Designing an antibody against a DUF7662 domain-containing protein

The target is a DUF7662 domain-containing protein from Micromonosporaceae, and the sequence shown may be a single domain of it.

Target sequence: MAKYDPLTDFLKRHERGEIRMSFQRLEEVLGARLPPSARYDRTWWGNTSHRTRVQAHAWLNAGWNVETVDLTRELVTFTRGRS

The site centres on an exposed strand, flanked by helices and loops. The binder is an antibody Fv.

Starting design: VH: EVQLVESGGGLVQPGGSLRLSCAASGFTFSAFYMNWVRQAPGKGLEWVGEIKIKPDSYTTHYAESVKGRFTISRDDSKNSLYLQMNSLKTEDTAVYYCARANYIYDDDVYITLSEAPWGQGTTVTVSS VL: DIVMTQTPLSLSVTPGQPASISCKSSQSLVNDFGISLLNWVLQKPGQSPQRLIYEASKRMSGVPDRFSGSGSGTDFTLKISRVEAEDVGVYYCMQSLKGYTFGQGTKLEIK

This is the structural model for those sequences.
Amino acid sequence: MAKYDPLTDFLKRHERGEIRMSFQRLEEVLGARLPPSARYDRTWWGNTSHRTRVQAHAWLNAGWNVETVDLTRELVTFTRGRS
Amino acid sequence: EVQLVESGGGLVQPGGSLRLSCAASGFTFSAFYMNWVRQAPGKGLEWVGEIKIKPDSYTTHYAESVKGRFTISRDDSKNSLYLQMNSLKTEDTAVYYCARANYIYDDDVYITLSEAPWGQGTTVTVSS
Amino acid sequence: DIVMTQTPLSLSVTPGQPASISCKSSQSLVNDFGISLLNWVLQKPGQSPQRLIYEASKRMSGVPDRFSGSGSGTDFTLKISRVEAEDVGVYYCMQSLKGYTFGQGTKLEIK
Repeated sequence: MAKYDPLTDFLKRHERGEIRMSFQRLEEVLGARLPPSARYDRTWWGNTSHRTRVQAHAWLNAGWNVETVDLTRELVTFTRGRS
Repeated sequence: EVQLVESGGGLVQPGGSLRLSCAASGFTFSAFYMNWVRQAPGKGLEWVGEIKIKPDSYTTHYAESVKGRFTISRDDSKNSLYLQMNSLKTEDTAVYYCARANYIYDDDVYITLSEAPWGQGTTVTVSS
Repeated sequence: DIVMTQTPLSLSVTPGQPASISCKSSQSLVNDFGISLLNWVLQKPGQSPQRLIYEASKRMSGVPDRFSGSGSGTDFTLKISRVEAEDVGVYYCMQSLKGYTFGQGTKLEIK
């Protein structure tokens, strides 16, 4: 089971809208700590299909994108298109 | 299809009581805060109050104009919202709407939806 | 209590022309996520209210893109880029941070 599969499963439970959650809540969903780069490097949250960005594959394969990330408040917003 | 249908309106004398219902369908009713909003004849919209969800112990909040006289309740097993109106005044004459929140909030997760349905309204007339 | 002040209270617009409505709240409408909880509601003649805009600038499902919201904190604007006959009605701004509070409404008419 890949580290980010729980995020894919969580996001798939929601059909559309905007999901806003704390990094702490995300770690609870994952059952694991986010890497340091998730907290200090905004590019970690990029919506890219690059083969090394396995975290991005998790939300992209669920049909969601990162819309914003706030590294100071440790908050992330995911969006999914309508229909 | 998401639907909200109000009922229970009618004619009542000042000082009387009336209970409004709002039947919900097409969504998970228990997940959403619900609101009552009213509109007096020829006037603008006025918020009446809100009721939260089970994790919030169904906490309610009211507009000052109705506090102490109106009580909002819900029955999640029946997908129903209620407004108990006591000590009615002529200024309570209005169309009453129920309205669903467009978000779900639980334990640091905030999900916003692009739908915020309203009922069609039920008319309350308070007249001597 | 949060007070919502709306201007103008009435608009008469030639079809195809833009319209703009201003709304000011007595308190910041920013929630814990940094989002302004300001909504625009339209009530067409003889109909129930319908929400057009949420979170200051996001359109509800099915709302045409000629409707746009802007602003944050306490000052907000609704713009209609090209008014159509179906746009007639009363427009309310509504805060949703602490219960709901409505502005007085702006009646939009076609001239």

The prefixes H: and L: mark the binder's heavy and light chains, and residues without a prefix belong to the target. Numbering runs sequentially along each chain and follows no antibody scheme. All structures and binding effects here are computed, and none is measured.

At the start, CDR-H3 lies along the strand, with backbone hydrogen bonds joining H:Tyr110 to Arg20 and H:Thr112 to Glu18. H:Val109 rests against Phe10, Met21 and Arg25, and H:Ile111 against His14 and Ile19. The light chain also meets Glu18 and Arg20. Each trial makes one or more replacements in the incumbent, the best design so far, and is compared with it.

What happens when L:F33K and L:I35F in CDR-L1 are combined with L:M60A in CDR-L2?

Prediction: The variant ranks lower and is dropped. In the incumbent, L:Phe33 lies against Arg20 and Leu75, L:Ile35 leans on Arg20, and L:Met60 has no lasting contact. A lysine near Arg20 could be repelled, but the variant cannot be placed reliably, and no single replacement can be blamed.

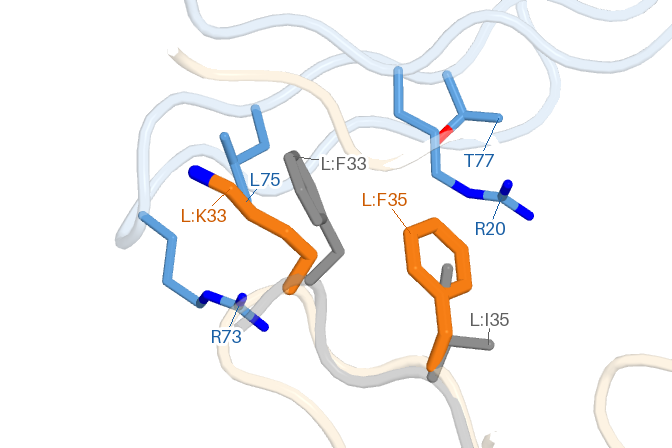
L:F33K and L:I35F are laid onto the earlier design's pose near Arg20 and Leu75, with old side chains gray, new ones orange and target residues blue. Dashes in these pictures mark polar contacts in a single prediction; a bond that most other predictions lack is treated as absent in the text.

What does L:S61T do in CDR-L2?

Prediction: It ranks about the same, so the incumbent stays. L:Ser61 has no regular partner on the target, which may be why an added methyl group matters little, although the variant's binding geometry is uncertain.

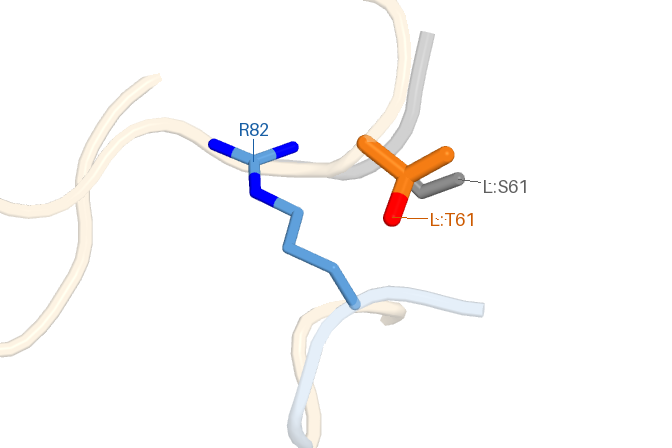
L:S61T is shown with Arg82.

How does the design respond to L:D32S, which removes a negative charge from CDR-L1?

Prediction: The replacement is predicted to be tolerated, without a gain, and is not kept. L:Asp32 only grazes Arg73 and Leu75, and serine makes no lasting contact, so there seems to be little to lose. Elsewhere, L:Tyr54 gains a hydrogen bond to Glu18.

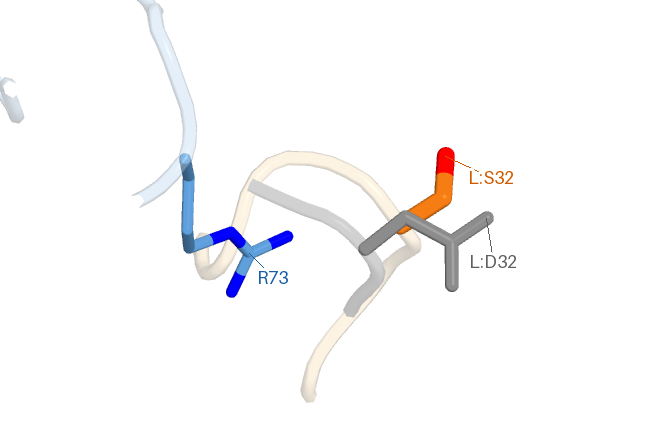
L:D32S is shown with Arg73.

Suppose CDR-H3 takes H:D108W and H:V109W, together with L:M60D. What follows?

Prediction: This variant is predicted to bind more weakly and is set aside. H:Asp108 skims Arg20, Met21, Ser22 and Arg25, while H:Val109 fits against Phe10, Met21 and Arg25. Adjacent tryptophans may be too bulky here, but no dependable structure emerges, and the effects of the three replacements cannot be separated.

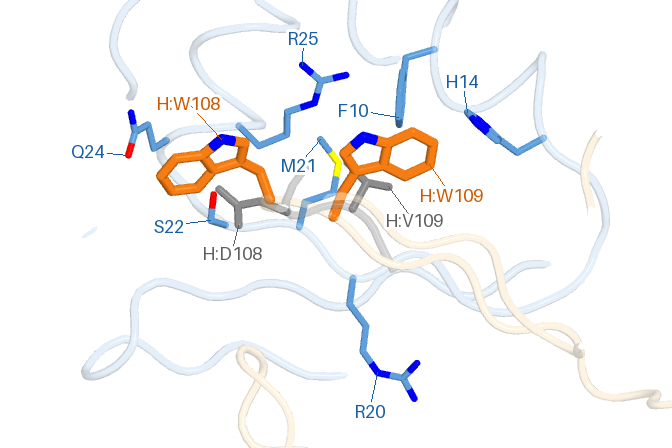
H:D108W and H:V109W appear with Phe10, Arg20, Met21 and Arg25.

What about L:Y54F, which takes a hydroxyl off a framework residue?

Prediction: It is expected to reduce affinity, and tyrosine stays. L:Tyr54 makes only glancing contact with Glu18 and Arg82. The hydrogen bond to Glu18 seen in the L:D32S variant suggests a use for the hydroxyl, though the phenylalanine variant is too uncertainly placed to confirm this.

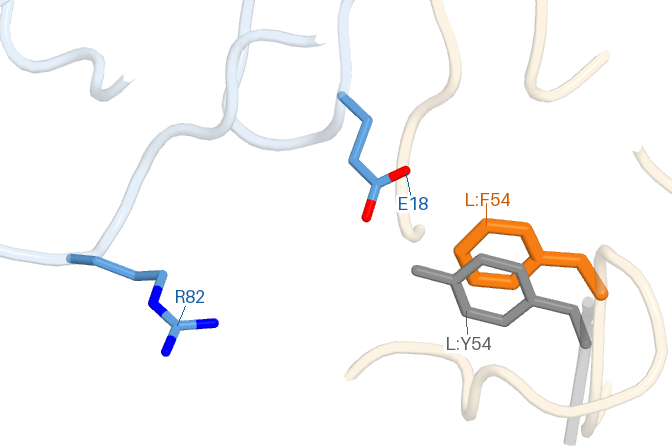
L:Y54F is shown with Glu18 and Arg82.

Where does the design stand with H:D56N in CDR-H2, plus H:Y103F and H:L113Y in CDR-H3?

Prediction: It ranks higher, and all three replacements enter the incumbent. H:Leu113 hardly reaches Arg16, whereas tyrosine lies against it, a common pairing of an aromatic ring with arginine. The other two positions have no steady contact before or after, and L:Lys58 loses a salt bridge to Glu67. The tyrosine is a plausible cause, but this trial does not isolate it.

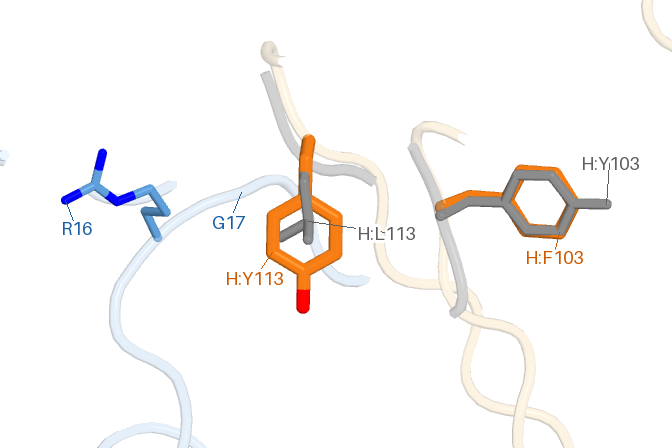
H:L113Y and H:Y103F appear with Arg16 and Gly17.

What comes of making H:Y110H, H:T112Y and L:K58Y together?

Prediction: The variant ranks far lower and is discarded. All three positions face the strand. Besides their backbone bonds, H:Tyr110 rests on Arg20 and H:Thr112 hydrogen-bonds to it, while L:Lys58 in CDR-L2 forms a salt bridge with Glu18. Tyrosine cannot supply that charge and may crowd the threonine's place, but without a reliable model of the complex the cause remains open.

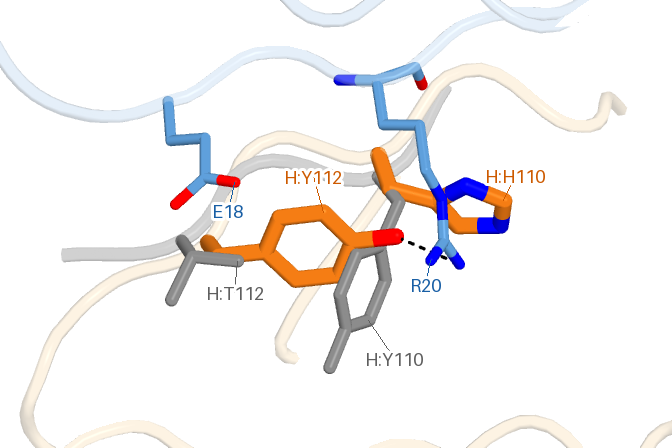
H:T112Y and H:Y110H appear with Glu18 and Arg20.

And if that lysine alone changes, through L:K58S?

Prediction: The design is predicted to bind more weakly, so lysine is retained. L:Lys58 lies along Glu18 and pairs with its charge, while serine only brushes it. The long, positive side chain appears to be worth having despite the like charge of nearby Arg20.

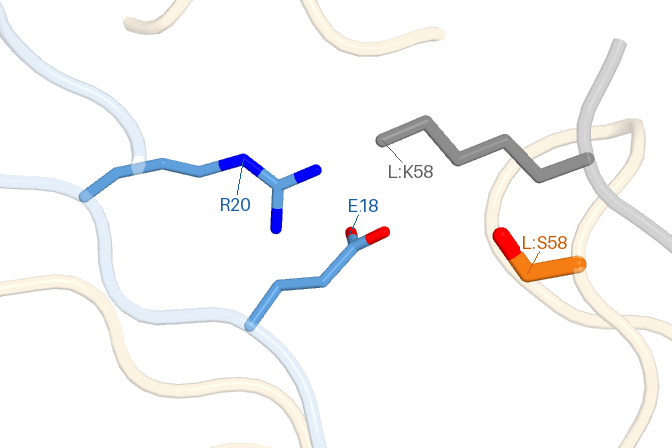
L:K58S is shown with Glu18 and Arg20.

What is the effect of L:F33A in CDR-L1?

Prediction: It is expected to reduce affinity sharply and is rejected. In this incumbent, L:Phe33 covers Arg20, Met21 and Leu75. The alanine variant has no well-defined placement, but a methyl group could hardly span that surface, so lost packing is the likely reason.

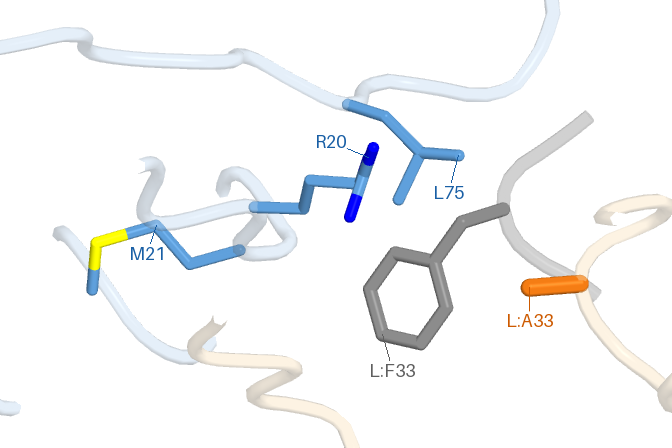
L:F33A is shown with Arg20, Met21 and Leu75.

How do H:V109I, H:I111P and L:G34Y fare as a set?

Prediction: They are predicted to be severely damaging, and none is kept. H:Val109 sits against Phe10, Met21 and Arg25, H:Ile111 against His14 and Ile19, and L:Gly34 just reaches Arg73. Proline could distort the backbone between the residues that pair with the strand, and either of the other replacements could crowd its surroundings. The modelled complex is too uncertain to tell these apart.

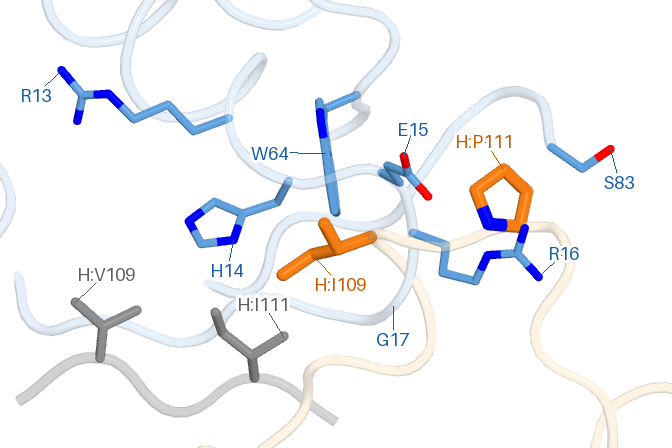
H:V109I and H:I111P are laid onto the earlier design's pose, with Arg13, His14 and Arg16 among the residues drawn.

What does a proline do near the base of CDR-H3, as H:A101P?

Prediction: It is predicted to be advantageous and joins the incumbent. Neither alanine nor proline holds a contact with the target, and the packing of H:Tyr113 against Arg16 drops out, so the contacts do not explain the gain. Proline may restrict the loop to a useful shape.

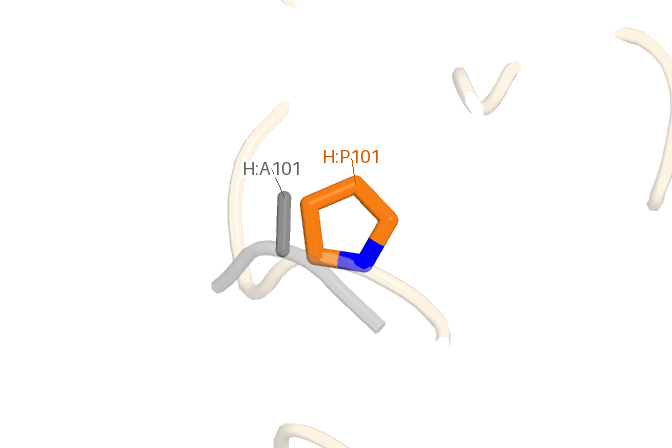
H:A101P is shown with no target residue close enough to draw.

At the other end of that loop, what follows from H:E115Y?

Prediction: The variant is predicted to bind much more weakly, and glutamate stays. H:Glu115 forms a salt bridge with Arg16, which neutral tyrosine cannot reproduce. Losing that charge pair probably matters, though the tyrosine's own position is unresolved.

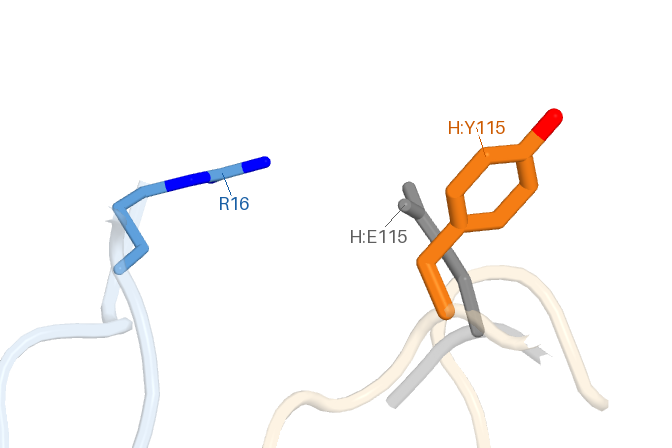
H:E115Y is shown with Arg16.

How does L:F33K behave on its own?

Prediction: It ranks far lower, leaving the incumbent in place. The ring that lies against Arg20 and Leu75 gives way to a flexible, positive side chain, and no trustworthy arrangement is found. Repulsion from Arg20 may contribute, but alanine also fares badly, so loss of the ring is the simpler shared explanation.

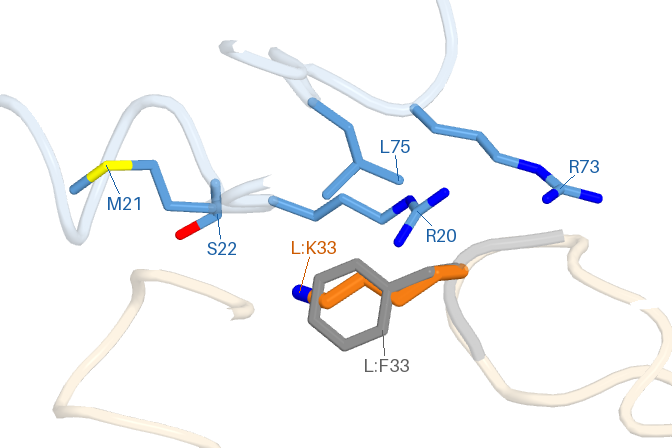
L:F33K is laid onto the earlier design's pose near Arg20, Met21 and Leu75.

What if a small polar residue in CDR-H3 becomes a longer one, through H:S114Q?

Prediction: This is expected to reduce affinity greatly and is not adopted. H:Ser114 has only marginal contact with Arg82, and glutamine finds no steady partner. So small a contact change does not account for the result; perhaps the loop's shape needs a small residue here.

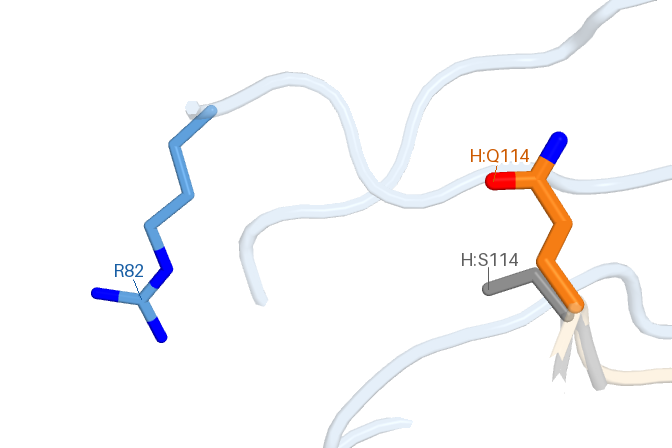
H:S114Q is shown with Arg82.

What happens beside the strand with H:Y110L?

Prediction: The design is predicted to bind more tightly and becomes the incumbent. Leucine keeps both the backbone hydrogen bond to Arg20 and the packing against it, while H:Asp108 stops resting on Arg25. An aromatic ring seems unnecessary at this position, although the contacts do not show why leucine is preferred.

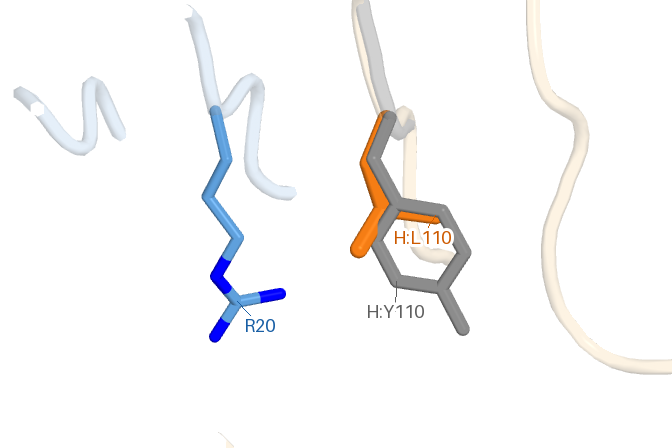
H:Y110L is shown with Arg20.

Back in CDR-L1, how does L:F33Y compare?

Prediction: It is expected to enhance affinity and is carried forward. Tyrosine lies against Arg20 and Leu75 just as phenylalanine does. Taken with the alanine and lysine results, this suggests a need for an aromatic ring. The hydroxyl may suit the polar surroundings, but no new hydrogen bond appears.

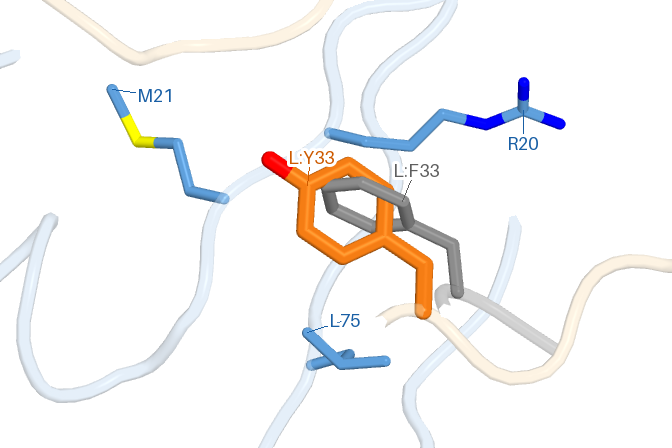
L:F33Y is shown with Arg20, Met21 and Leu75.

Next door, what does reversing a charge with L:D32R do?

Prediction: The ranking is essentially unchanged, and aspartate remains. L:Asp32 scarcely meets Arg73, and the new arginine makes no lasting contact. Since serine is also tolerated, charge seems to matter little at this edge of the interface.

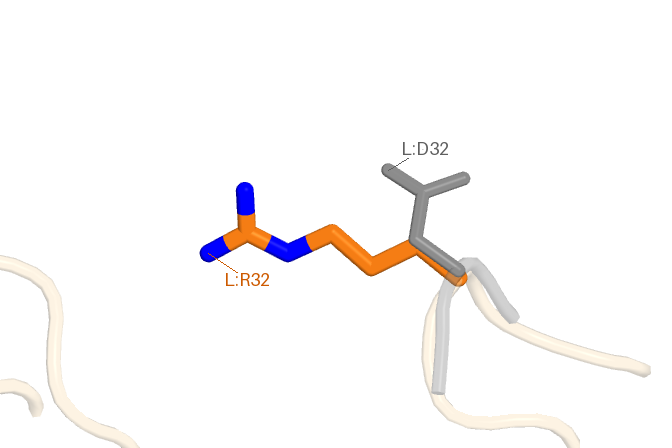
L:D32R is shown with no target residue near enough to include.

What results from H:Y113Q in CDR-H3?

Prediction: The replacement is predicted to be highly damaging, so tyrosine stays. In the present incumbent, H:Tyr113 again lies against Arg16, and against Gly17 too. Glutamine holds neither contact, and H:Leu110 also loses its packing with Arg20. Because leucine likewise makes little contact from this position, a broad ring appears best suited to this target loop.

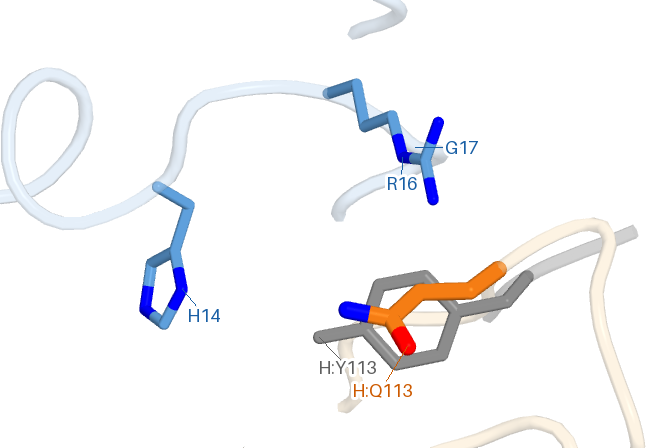
H:Y113Q is shown with His14, Arg16 and Gly17.

The best design overall is the incumbent reached with L:F33Y, which also carries H:D56N, H:A101P, H:Y103F, H:Y110L and H:L113Y. It ranks far higher than the starting design, and its interface is predicted with confidence.

Final design: VH: EVQLVESGGGLVQPGGSLRLSCAASGFTFSAFYMNWVRQAPGKGLEWVGEIKIKPNSYTTHYAESVKGRFTISRDDSKNSLYLQMNSLKTEDTAVYYCARPNFIYDDDVLITYSEAPWGQGTTVTVSS VL: DIVMTQTPLSLSVTPGQPASISCKSSQSLVNDYGISLLNWVLQKPGQSPQRLIYEASKRMSGVPDRFSGSGSGTDFTLKISRVEAEDVGVYYCMQSLKGYTFGQGTKLEIK

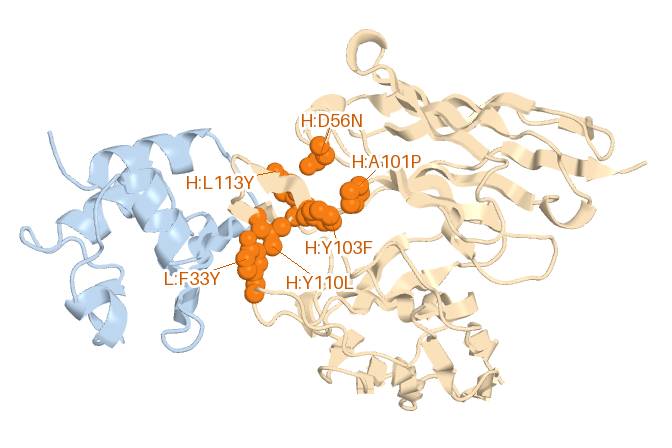
The whole final complex is shown with the target pale blue, the binder pale orange, and side chains that differ from the start as orange spheres.

What, then, does this target want from a binder? The predictions favor a CDR-H3 that pairs its backbone with Glu18 and Arg20 through H:Thr112 and H:Leu110, with leucine preferred to tyrosine at the latter position. Alongside them, the branched hydrophobic H:Val109 and H:Ile111 cover Phe10, His14, Ile19 and Met21. The threonine, valine and isoleucine are replaced only in combinations, so their individual requirements are less certain.

The predictions also favor aromatic rings against the target's arginines: H:Tyr113 at Arg16 and Gly17, and L:Tyr33 at Arg20 and Leu75. Complementary charges surround these contacts. Single replacements support H:Glu115 opposite Arg16 and L:Lys58 opposite Glu18, while the final model also shows untested salt bridges from H:Asp106 to Arg13, H:Asp107 to Arg25 and L:Glu55 to Arg20.

Among positions with little or no contact, the predictions prefer H:Pro101, H:Ser114 and L:Tyr54, and leave some freedom at L:Asp32 and L:Ser61. They argue against removing the rings of L:Tyr33 and H:Tyr113, neutralizing H:Glu115 or L:Lys58, and, more tentatively, adding bulk or proline to the stretch of CDR-H3 that runs along the target's strand.